Substitutions in a nanobody against molybdenum cofactor guanylyltransferase

The target was molybdenum cofactor guanylyltransferase from Pseudomonadota.

Target sequence: MEKIDKAEITALILCGGQAQRMGGQDKGLILLRDKALVAWTIERCHNQVGQIILNANRHIEDYQQYGWPTLRDAKQDFSGPLAGFQVGLAHSTTPYVLVMPCDTPLFPSNLAEKLADAMLQNNLECTYAVTMEDGVEQAHPVFCLLKRSALESLNLFLGTGQRKIDRWFSELSHQKVLFDDPTAFLNINTPEELMHIEQLL

Starting nanobody, numbered sequentially along the chain: QVQLVESGGGLVQSGDSLRLSCTASGRIIPNSFVGWYRQAPGKRRELVADIYLDDSTYYADSVKGRFTISRDNTKDTVYLQMNSLKPEDTAVYYCNAYDFDAPQYYWGKGTQVTVSS

Modelled complex:
Amino acid sequence: MEKIDKAEITALILCGGQAQRMGGQDKGLILLRDKALVAWTIERCHNQVGQIILNANRHIEDYQQYGWPTLRDAKQDFSGPLAGFQVGLAHSTTPYVLVMPCDTPLFPSNLAEKLADAMLQNNLECTYAVTMEDGVEQAHPVFCLLKRSALESLNLFLGTGQRKIDRWFSELSHQKVLFDDPTAFLNINTPEELMHIEQLL
Amino acid sequence: QVQLVESGGGLVQSGDSLRLSCTASGRIIPNSFVGWYRQAPGKRRELVADIYLDDSTYYADSVKGRFTISRDNTKDTVYLQMNSLKPEDTAVYYCNAYDFDAPQYYWGKGTQVTVSS
């Protein structure tokens, strides 16, 4: 039975999003039951991977206190999440990178395993999460597993001036992976969403 | 619930201009990558133009120099100015937004553009 060892996976946690609907706070530092969202994310991915990288462009010292490498985007040019992918892929010492945002604290405990199994079974460069919500597919492309070797493709793609994740994934061998619990992918963008997720804990 | 509503489509002659608008029902445009796609009958949906947070743009080769994407963040609206229209530009044009906070794609229902020769 072929399996990607978790020691060969680096988690890249994207902490660079602006929390405009939450008063402009840094998303990763918003508290959920007195614990920062990034801390929830680290705890939930820690047993799924061998290494962790945090991507953040503000409050670097605050993120560094969690004890993992904290990396800024290479260019502060508003390239969106792919700028974080770029720095994470460039600095990973493992052949696989599992990407996730910091604002989805209930994400699946089998995220790495399911994405990795699909990648091996079909010899893919990229797998990413989808859910079915009332018969409609919802894509979660920032929940993805990438081969580190995809960095060269990413550099070329960004060099064209394009910046959308799904456009880049279309240049890779890739596959959607269905997860059966859409509530695991609930994210926090508003105080109401924060309260809702607190009730689910 | 975010909705994207396109307008400005219609029937025009080759060489004419049209301006498409796409208005969002939430305050999402300032925090989104926004674009226009089109789908002609029997063809795949294709990218026409994107505009990013720093207002940099990307255009498909088939429309470069003829089409211009822009946005007005205060009106939560994106525009596509289409000049020198050709019959091959005939398609349903869809507005698309990728909201970083969601992170989710939103699509409009489309507006028909028909260019007669």
């Amino acid at each position: 039975m072929e399996k990607i060892d978790k020691a060969e996976i680096t988690a890249l946690i994207l902490c660079g999003g602006q929390a405009q609907r939450m008063g402009g706070q840094d998303k990763g530092l918003i508290l959920l039951r007195d614990k920062a969202l990034v801390a929830w994310t680290i705890e939930r991915c820690h047993n799924q991977v061998g290494q962790i990288i945090l991507n953040a462009n503000r409050h670097i010292e605050d993120y560094q206190q969690y004890g993992w490498p904290t990396l800024r985007d290479a260019k502060q040019d508003f390239s969106g999440p792919l700028a974080g992918f770029q720095v994470g892929l460039a600095h990973s010492t493992t052949p696989y990178v599992l990407v996730m945002p910091c604002d989805t604290p209930l994400f699946p405990s089998n995220l790495a395993e399911k994405l990795a199994d699909a990648m091996l079974q079909n010899n893919l460069e990229c797998t990413y999460a989808v859910t079915m919500e009332d018969g409609v597919e919802q894509a979660h492309p920032v929940f993805c597993l990438l081969k580190r070797s995809a960095l060269e493709s990413l550099n070329l793609f960004l060099g064209t001036g394009q910046r959308k994740i799904d456009r880049w994934f279309s240049e890779l061998s890739h596959q959607k992976v269905l997860f059966d619990d859409p509530t695991a992918f609930l994210n926090i963008n508003t105080p109401e969403e924060l309260m809702h997720i607190e009730q689910l804990l | 619930q975010v909705q994207l509503v396109e307008s400005g489509g219609g029937l025009v002659q080759s060489g004419d201009s049209l301006r498409l608008s796409c208005t969002a029902s939430g305050r999402i445009i300032p925090n989104s990558f926004v674009g226009w796609y089109r789908q002609a009958p029997g063809k795949r949906r294709e990218l026409v133009a994107d505009i990013y947070l720093d207002d940099s743009t990307y255009y498909a080769d088939s429309v470069k120099g003829r089409f211009t994407i822009s946005r007005d963040n205060t009106k939560d609206t994106v525009y596509l100015q289409m000049n020198s229209l050709k019959p091959e530009d005939t398609a349903v044009y869809y507005c698309n937004a990728y909201d970083f906070d969601a992170p989710q794609y939103y699509w409009g229902k489309g507006t028909q553009v028909t260019v007669s020769s």

All structures described here were computed, and every effect on binding was judged from those predicted complexes rather than measured.

The first step was p.Tyr105Phe, in CDR3, and given this substitution the model expected greatly diminished binding. In the starting design, which served as the first reference, Tyr105 lay against target Asp166 and hydrogen-bonded to both its side chain and its backbone. The variant could not be placed on the target with confidence. Phenylalanine keeps the ring and lacks only the hydroxyl, so that polar group was probably what made tyrosine a suitable neighbour for the aspartate.

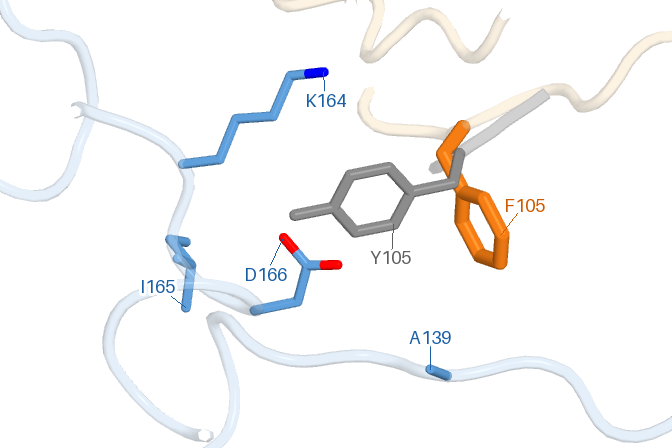
The p.Tyr105Phe variant is laid onto the reference pose near target Lys164, Ile165 and Asp166, with the old side chain gray, the new one orange and target residues blue. Here and below, any dashes link polar atoms that lie close in one sampled model; the text goes by what most predictions agree on, which may be fewer bonds.

With p.Asp50Leu in CDR2, the target was predicted to be held far more weakly. Asp50 had rested against target Lys164 and formed a salt bridge with it, whereas the leucine variant gave no reliable binding arrangement. Leucine is close to aspartate in size and branching, but it offers nothing to a positively charged amine. The likely cost was leaving that lysine without its countercharge.

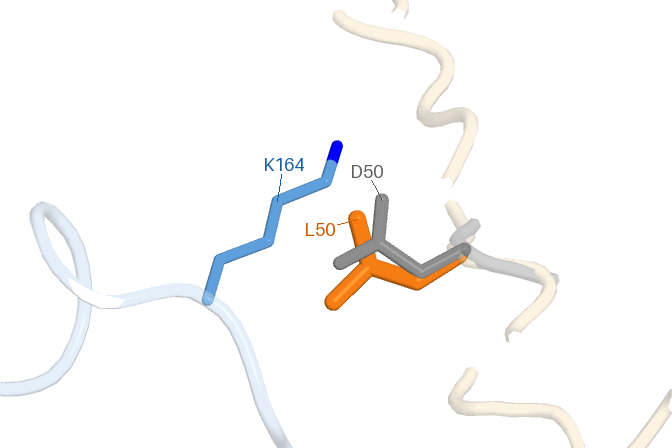
The p.Asp50Leu variant is laid onto the reference pose beside target Lys164.

When we introduced p.Asp50Ser at the same position, what we saw in the prediction was much looser binding. Again the model could not settle on a complex. Serine is polar and can accept a hydrogen bond, but it is short and neutral. Taken with the leucine result, this suggested that target Lys164 needed an actual negative charge within reach.

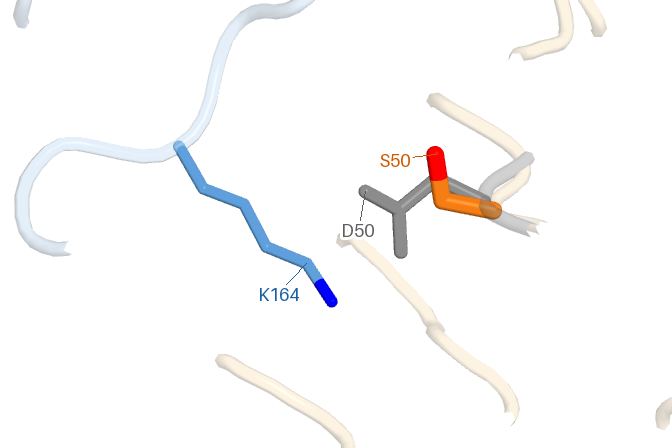
The p.Asp50Ser variant is superimposed on the reference pose next to target Lys164.

Given p.Asp101Ser, in CDR3, the model expected binding to be sharply reduced. Binder Asp101 had touched target Arg21, made a salt bridge with Lys27, and hydrogen-bonded through its own backbone to Asn187 and Asn189. The serine variant had no dependable placement. Although serine retains the backbone groups, it gives up both charge and reach, which plausibly mattered beside these basic target residues.

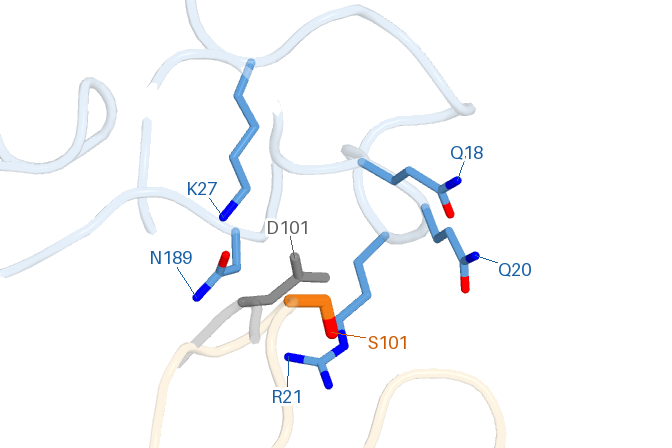
The p.Asp101Ser variant is laid onto the reference pose among target Arg21, Lys27 and Asn189.

Were p.Asp101Asn adopted, the prediction was that the target would be held more weakly. The position of the binder was again uncertain, though the setback was smaller than with serine. Asparagine nearly reproduces the shape of aspartate but cannot form the salt bridge to target Lys27. One reading was that shape and charge both contributed, and asparagine preserved only the first.

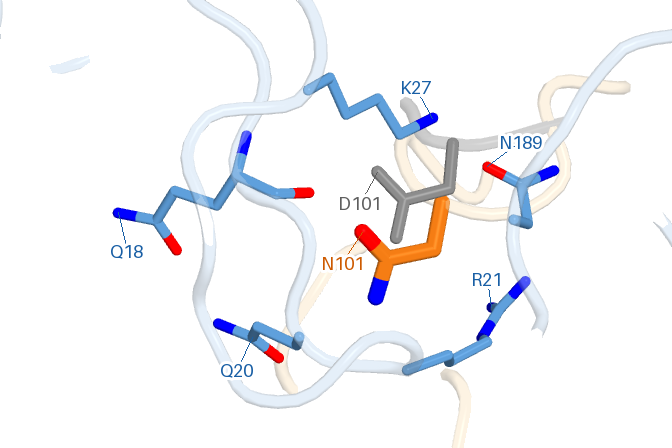
The p.Asp101Asn variant is overlaid on the reference pose near target Arg21, Lys27 and Asn189.

On introducing p.Asp54Asn into CDR2, we saw looser predicted binding. Asp54 had lain against target Phe78 while pairing its charge with Arg163. The asparagine variant could not be positioned with any certainty. Because an amide fills almost the same space as a carboxylate, the loss pointed to the salt bridge more than to the contact with the aromatic ring.

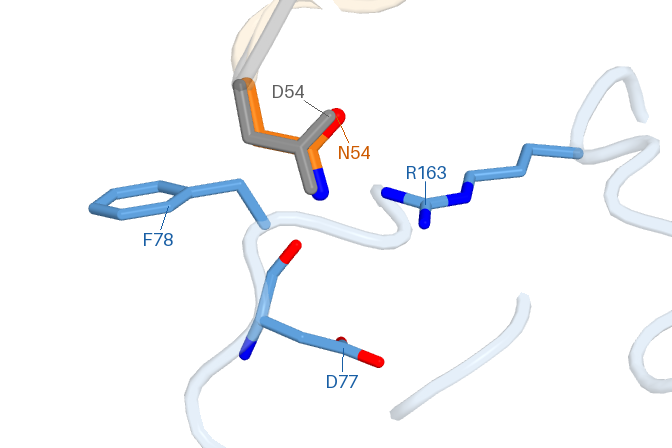
The p.Asp54Asn variant is laid onto the reference pose beside target Asp77, Phe78 and Arg163.

Given p.Phe100Ile, in CDR3, the model expected improved binding. Phe100 had covered target Gly80 and Pro81, and isoleucine kept only the contact with Pro81. Elsewhere, binder Pro103 came to rest against target Val142, while the backbone of binder Asp101 lost its hydrogen bond to target Asn187. A smaller, branched hydrophobic residue may have let the loop settle differently, although these contact changes did not clearly account for the gain. This variant became the reference, and Ile100 was carried forward.

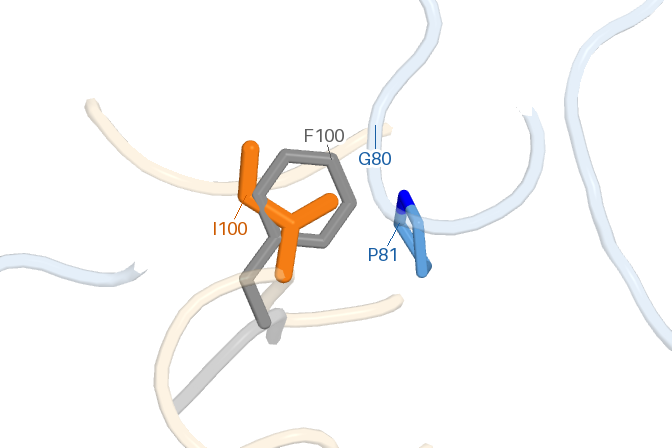
The p.Phe100Ile substitution is shown with target Gly80 and Pro81.

With p.Tyr52Asp in CDR2, the target was expected to be held much less tightly. Tyr52 had spread across target Gln162 and Arg163, and its replacement left the model without a trustworthy complex. An acid beside an arginine can look attractive on paper. However, a broad ring can lie along the long side chains of glutamine and arginine, and a short aspartate probably could not replace that surface. It also added negative charge to a loop already carrying Asp50 and Asp54.

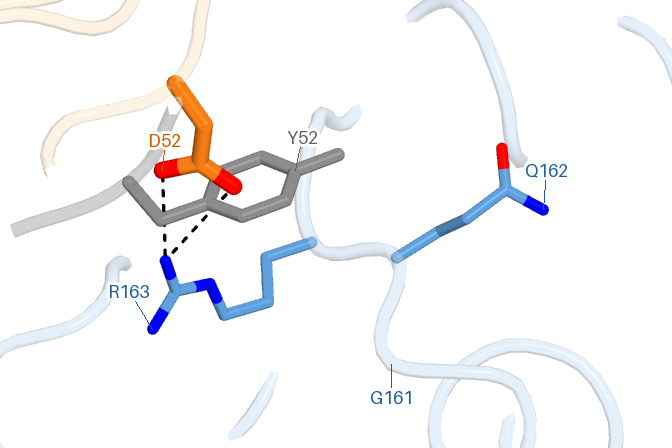
The p.Tyr52Asp substitution is shown with target Gly161, Gln162 and Arg163.

When we introduced p.Tyr58Arg, also in CDR2, the prediction showed far looser binding. Tyr58 had leaned on target Gln162, but no convincing placement emerged for the arginine variant. The substitution exchanged a rigid ring for a flexible, positively charged chain, near a stretch of target that includes Arg163 and Lys164. Either lost packing or charge repulsion could have been responsible.

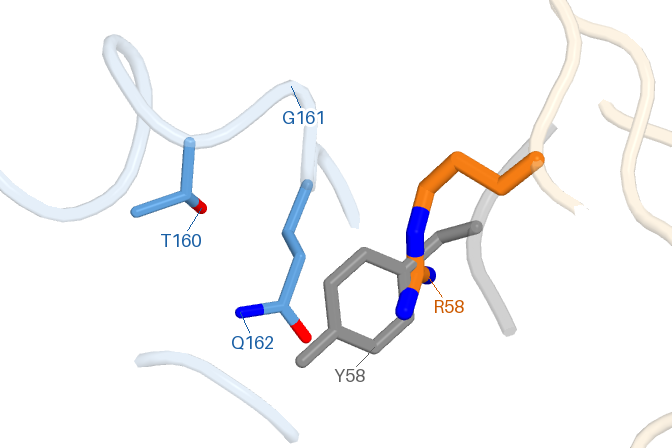
The p.Tyr58Arg substitution is shown with target Thr160, Gly161 and Gln162.

Given p.Asp54Leu, the model expected severely diminished binding. In the current reference, Asp54 still made its salt bridge to target Arg163, and with leucine the binding arrangement became uncertain. A hydrophobic residue might have seemed suited to nearby target Phe78. Yet both neutral replacements at this position fared worse than aspartate, which supported the inference that pairing with the arginine was its main job.

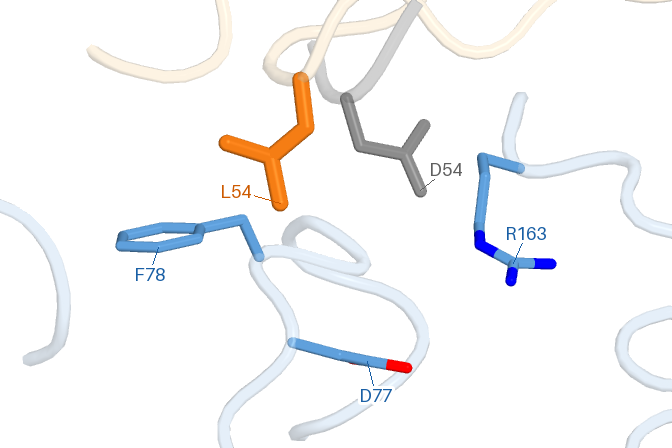
The p.Asp54Leu substitution is shown with target Asp77, Phe78 and Arg163.

Were p.Phe33Leu adopted in CDR1, the target would be held far more weakly, according to the prediction. Phe33 had spanned separate target loops, touching Ser79 and Gly80 on one and Arg163 and Lys164 on the other. Leucine kept the contacts with Arg163 and Lys164 but no longer reached Ser79 or Gly80. Hydrophobicity alone was evidently insufficient, and the breadth of the ring seemed to matter.

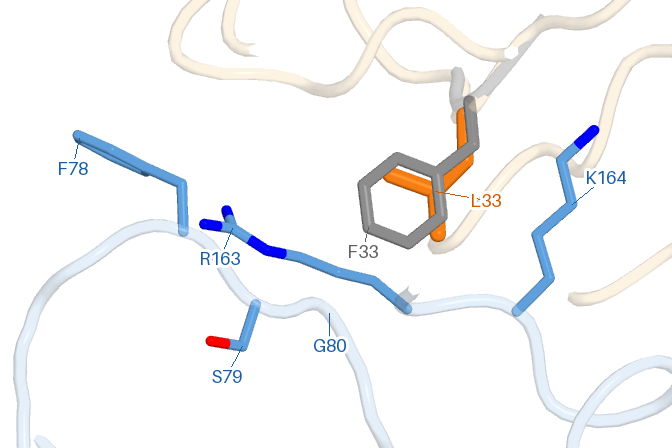
The p.Phe33Leu substitution is shown with target Ser79, Gly80, Arg163 and Lys164.

On introducing p.Asp101Val, we saw much looser modelled binding. In this reference, binder Asp101 engaged target Lys27 through a backbone hydrogen bond, and the valine variant could not be reliably placed. A backbone contact does not make the side chain irrelevant. Valine branches close to the main chain and may have disturbed the loop, while also putting a nonpolar group into polar, basic surroundings.

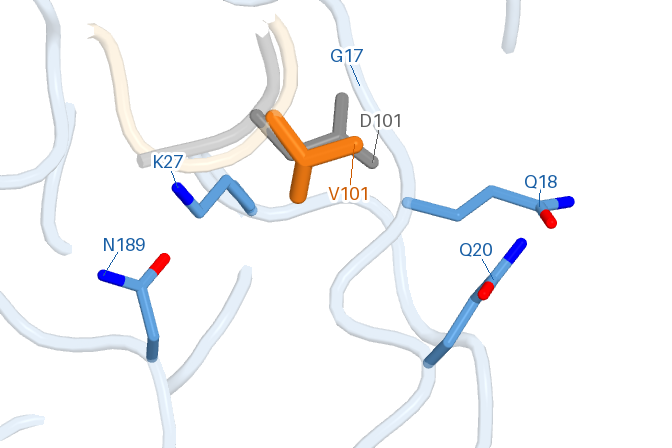
The p.Asp101Val substitution is shown with target Gln18, Gln20, Lys27 and Asn189.

Given p.Tyr98Ile, in CDR3, the model expected essentially unaltered binding. Tyr98 had touched target Pro81, whereas isoleucine lay against Lys164 instead, and binder Ala102 lost its backbone hydrogen bond to target Asn187. The changes may have balanced, or none may have mattered much. The position tolerated the loss of its ring, but with no clear gain the reference kept Tyr98.

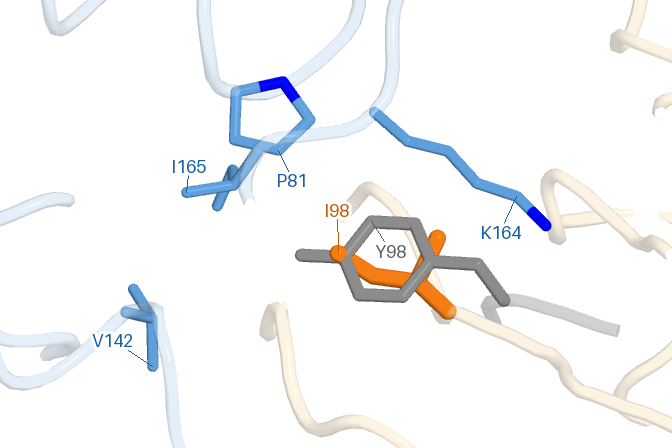
The p.Tyr98Ile substitution is shown with target Pro81, Val142 and Lys164.

With p.Asp101Glu, the target was predicted to be held more weakly. Glutamate preserved the backbone hydrogen bond to target Lys27 and added contact with Ala19, Gln20 and Lys27, a hydrogen bond to the backbone of Gln20, and a salt bridge with Arg21. These richer contacts did not explain the decline, though the longer chain may have fitted the loop less comfortably. Across this position, glutamate and asparagine, the closest relatives of aspartate, cost less than serine and valine. Aspartate's particular combination of length and charge seemed to be preferred.

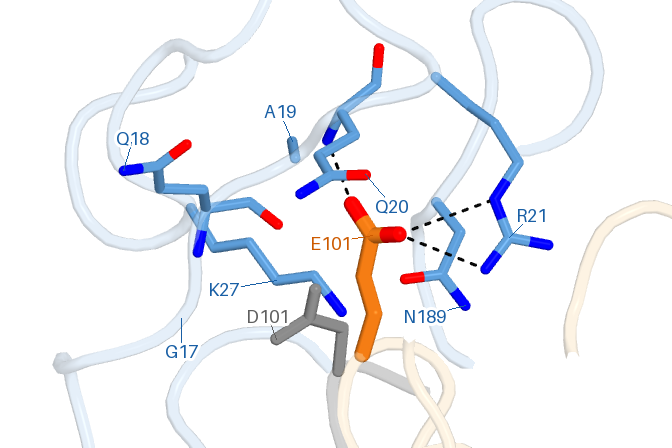
The p.Asp101Glu substitution is shown with target Ala19, Gln20, Arg21 and Lys27.

When we introduced p.Pro103Arg into CDR3, what we saw in the prediction was tighter binding. Binder Pro103 had touched only target Val142. Arginine kept that contact, extended along target Pro101, formed a salt bridge with target Asp103 and hydrogen-bonded to target Thr104. The backbone hydrogen bond to target Asn187 passed from binder Ala102 to binder Asp101. Arginine probably suited this site because its hydrocarbon stem could meet the nonpolar residues while its charged tip reached the acid. Those benefits apparently outweighed its closeness to the like charge of target Lys27, and this variant became the reference.

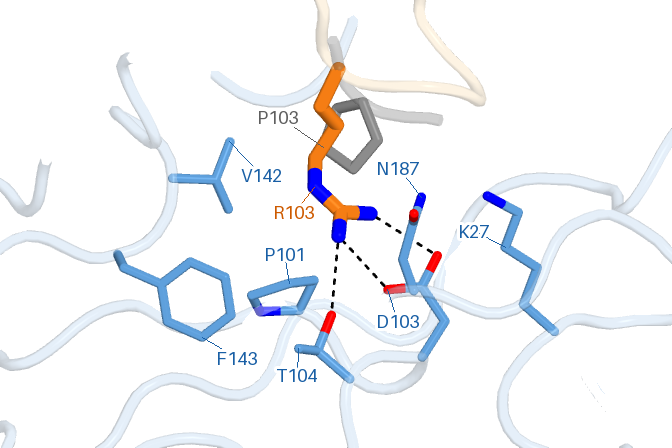
The p.Pro103Arg substitution is shown with target Lys27, Pro101, Asp103, Thr104 and Val142.

The best design overall therefore carried p.Phe100Ile and p.Pro103Arg. It was predicted to bind far better than the starting nanobody, although confidence in its modelled interface was only moderate.

Final sequence: QVQLVESGGGLVQSGDSLRLSCTASGRIIPNSFVGWYRQAPGKRRELVADIYLDDSTYYADSVKGRFTISRDNTKDTVYLQMNSLKPEDTAVYYCNAYDIDARQYYWGKGTQVTVSS

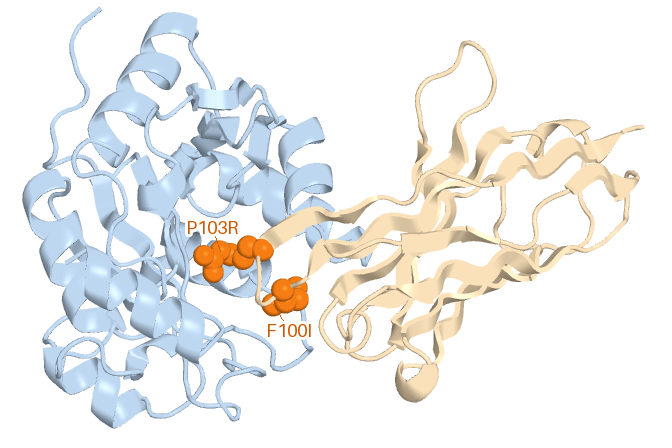
The whole final complex is shown with the target pale blue, the binder pale orange and the side chains that differ from the start as orange spheres.

The predictions favored a binder built around the target stretch from Gln162 to Asp166. Its basic residues called for acids, with binder Asp50 facing Lys164 and binder Asp54 facing Arg163. Aromatic rings were favored at binder positions 33, 52 and 58, and a tyrosine with its hydroxyl at 105, opposite target Asp166. In the final model, binder Ser56 and Asn96 also hydrogen-bonded to target Arg163 and Lys164, respectively, and framework Tyr37 and Leu47 met target Arg167, but none of these was varied.

Within CDR3, the predictions favored aspartate at 101, with its backbone bonded to target Lys27, Asn187 and Asn189, and arginine at 103, reaching target Asp103. Isoleucine was preferred to phenylalanine at 100 and tolerated at 98, though neither position contacted the target directly in the final model. The changes to avoid, on these predictions, were neutralizing the interface aspartates, lengthening Asp101, removing the Tyr105 hydroxyl, shrinking Phe33, and exchanging the CDR2 tyrosines for charged residues.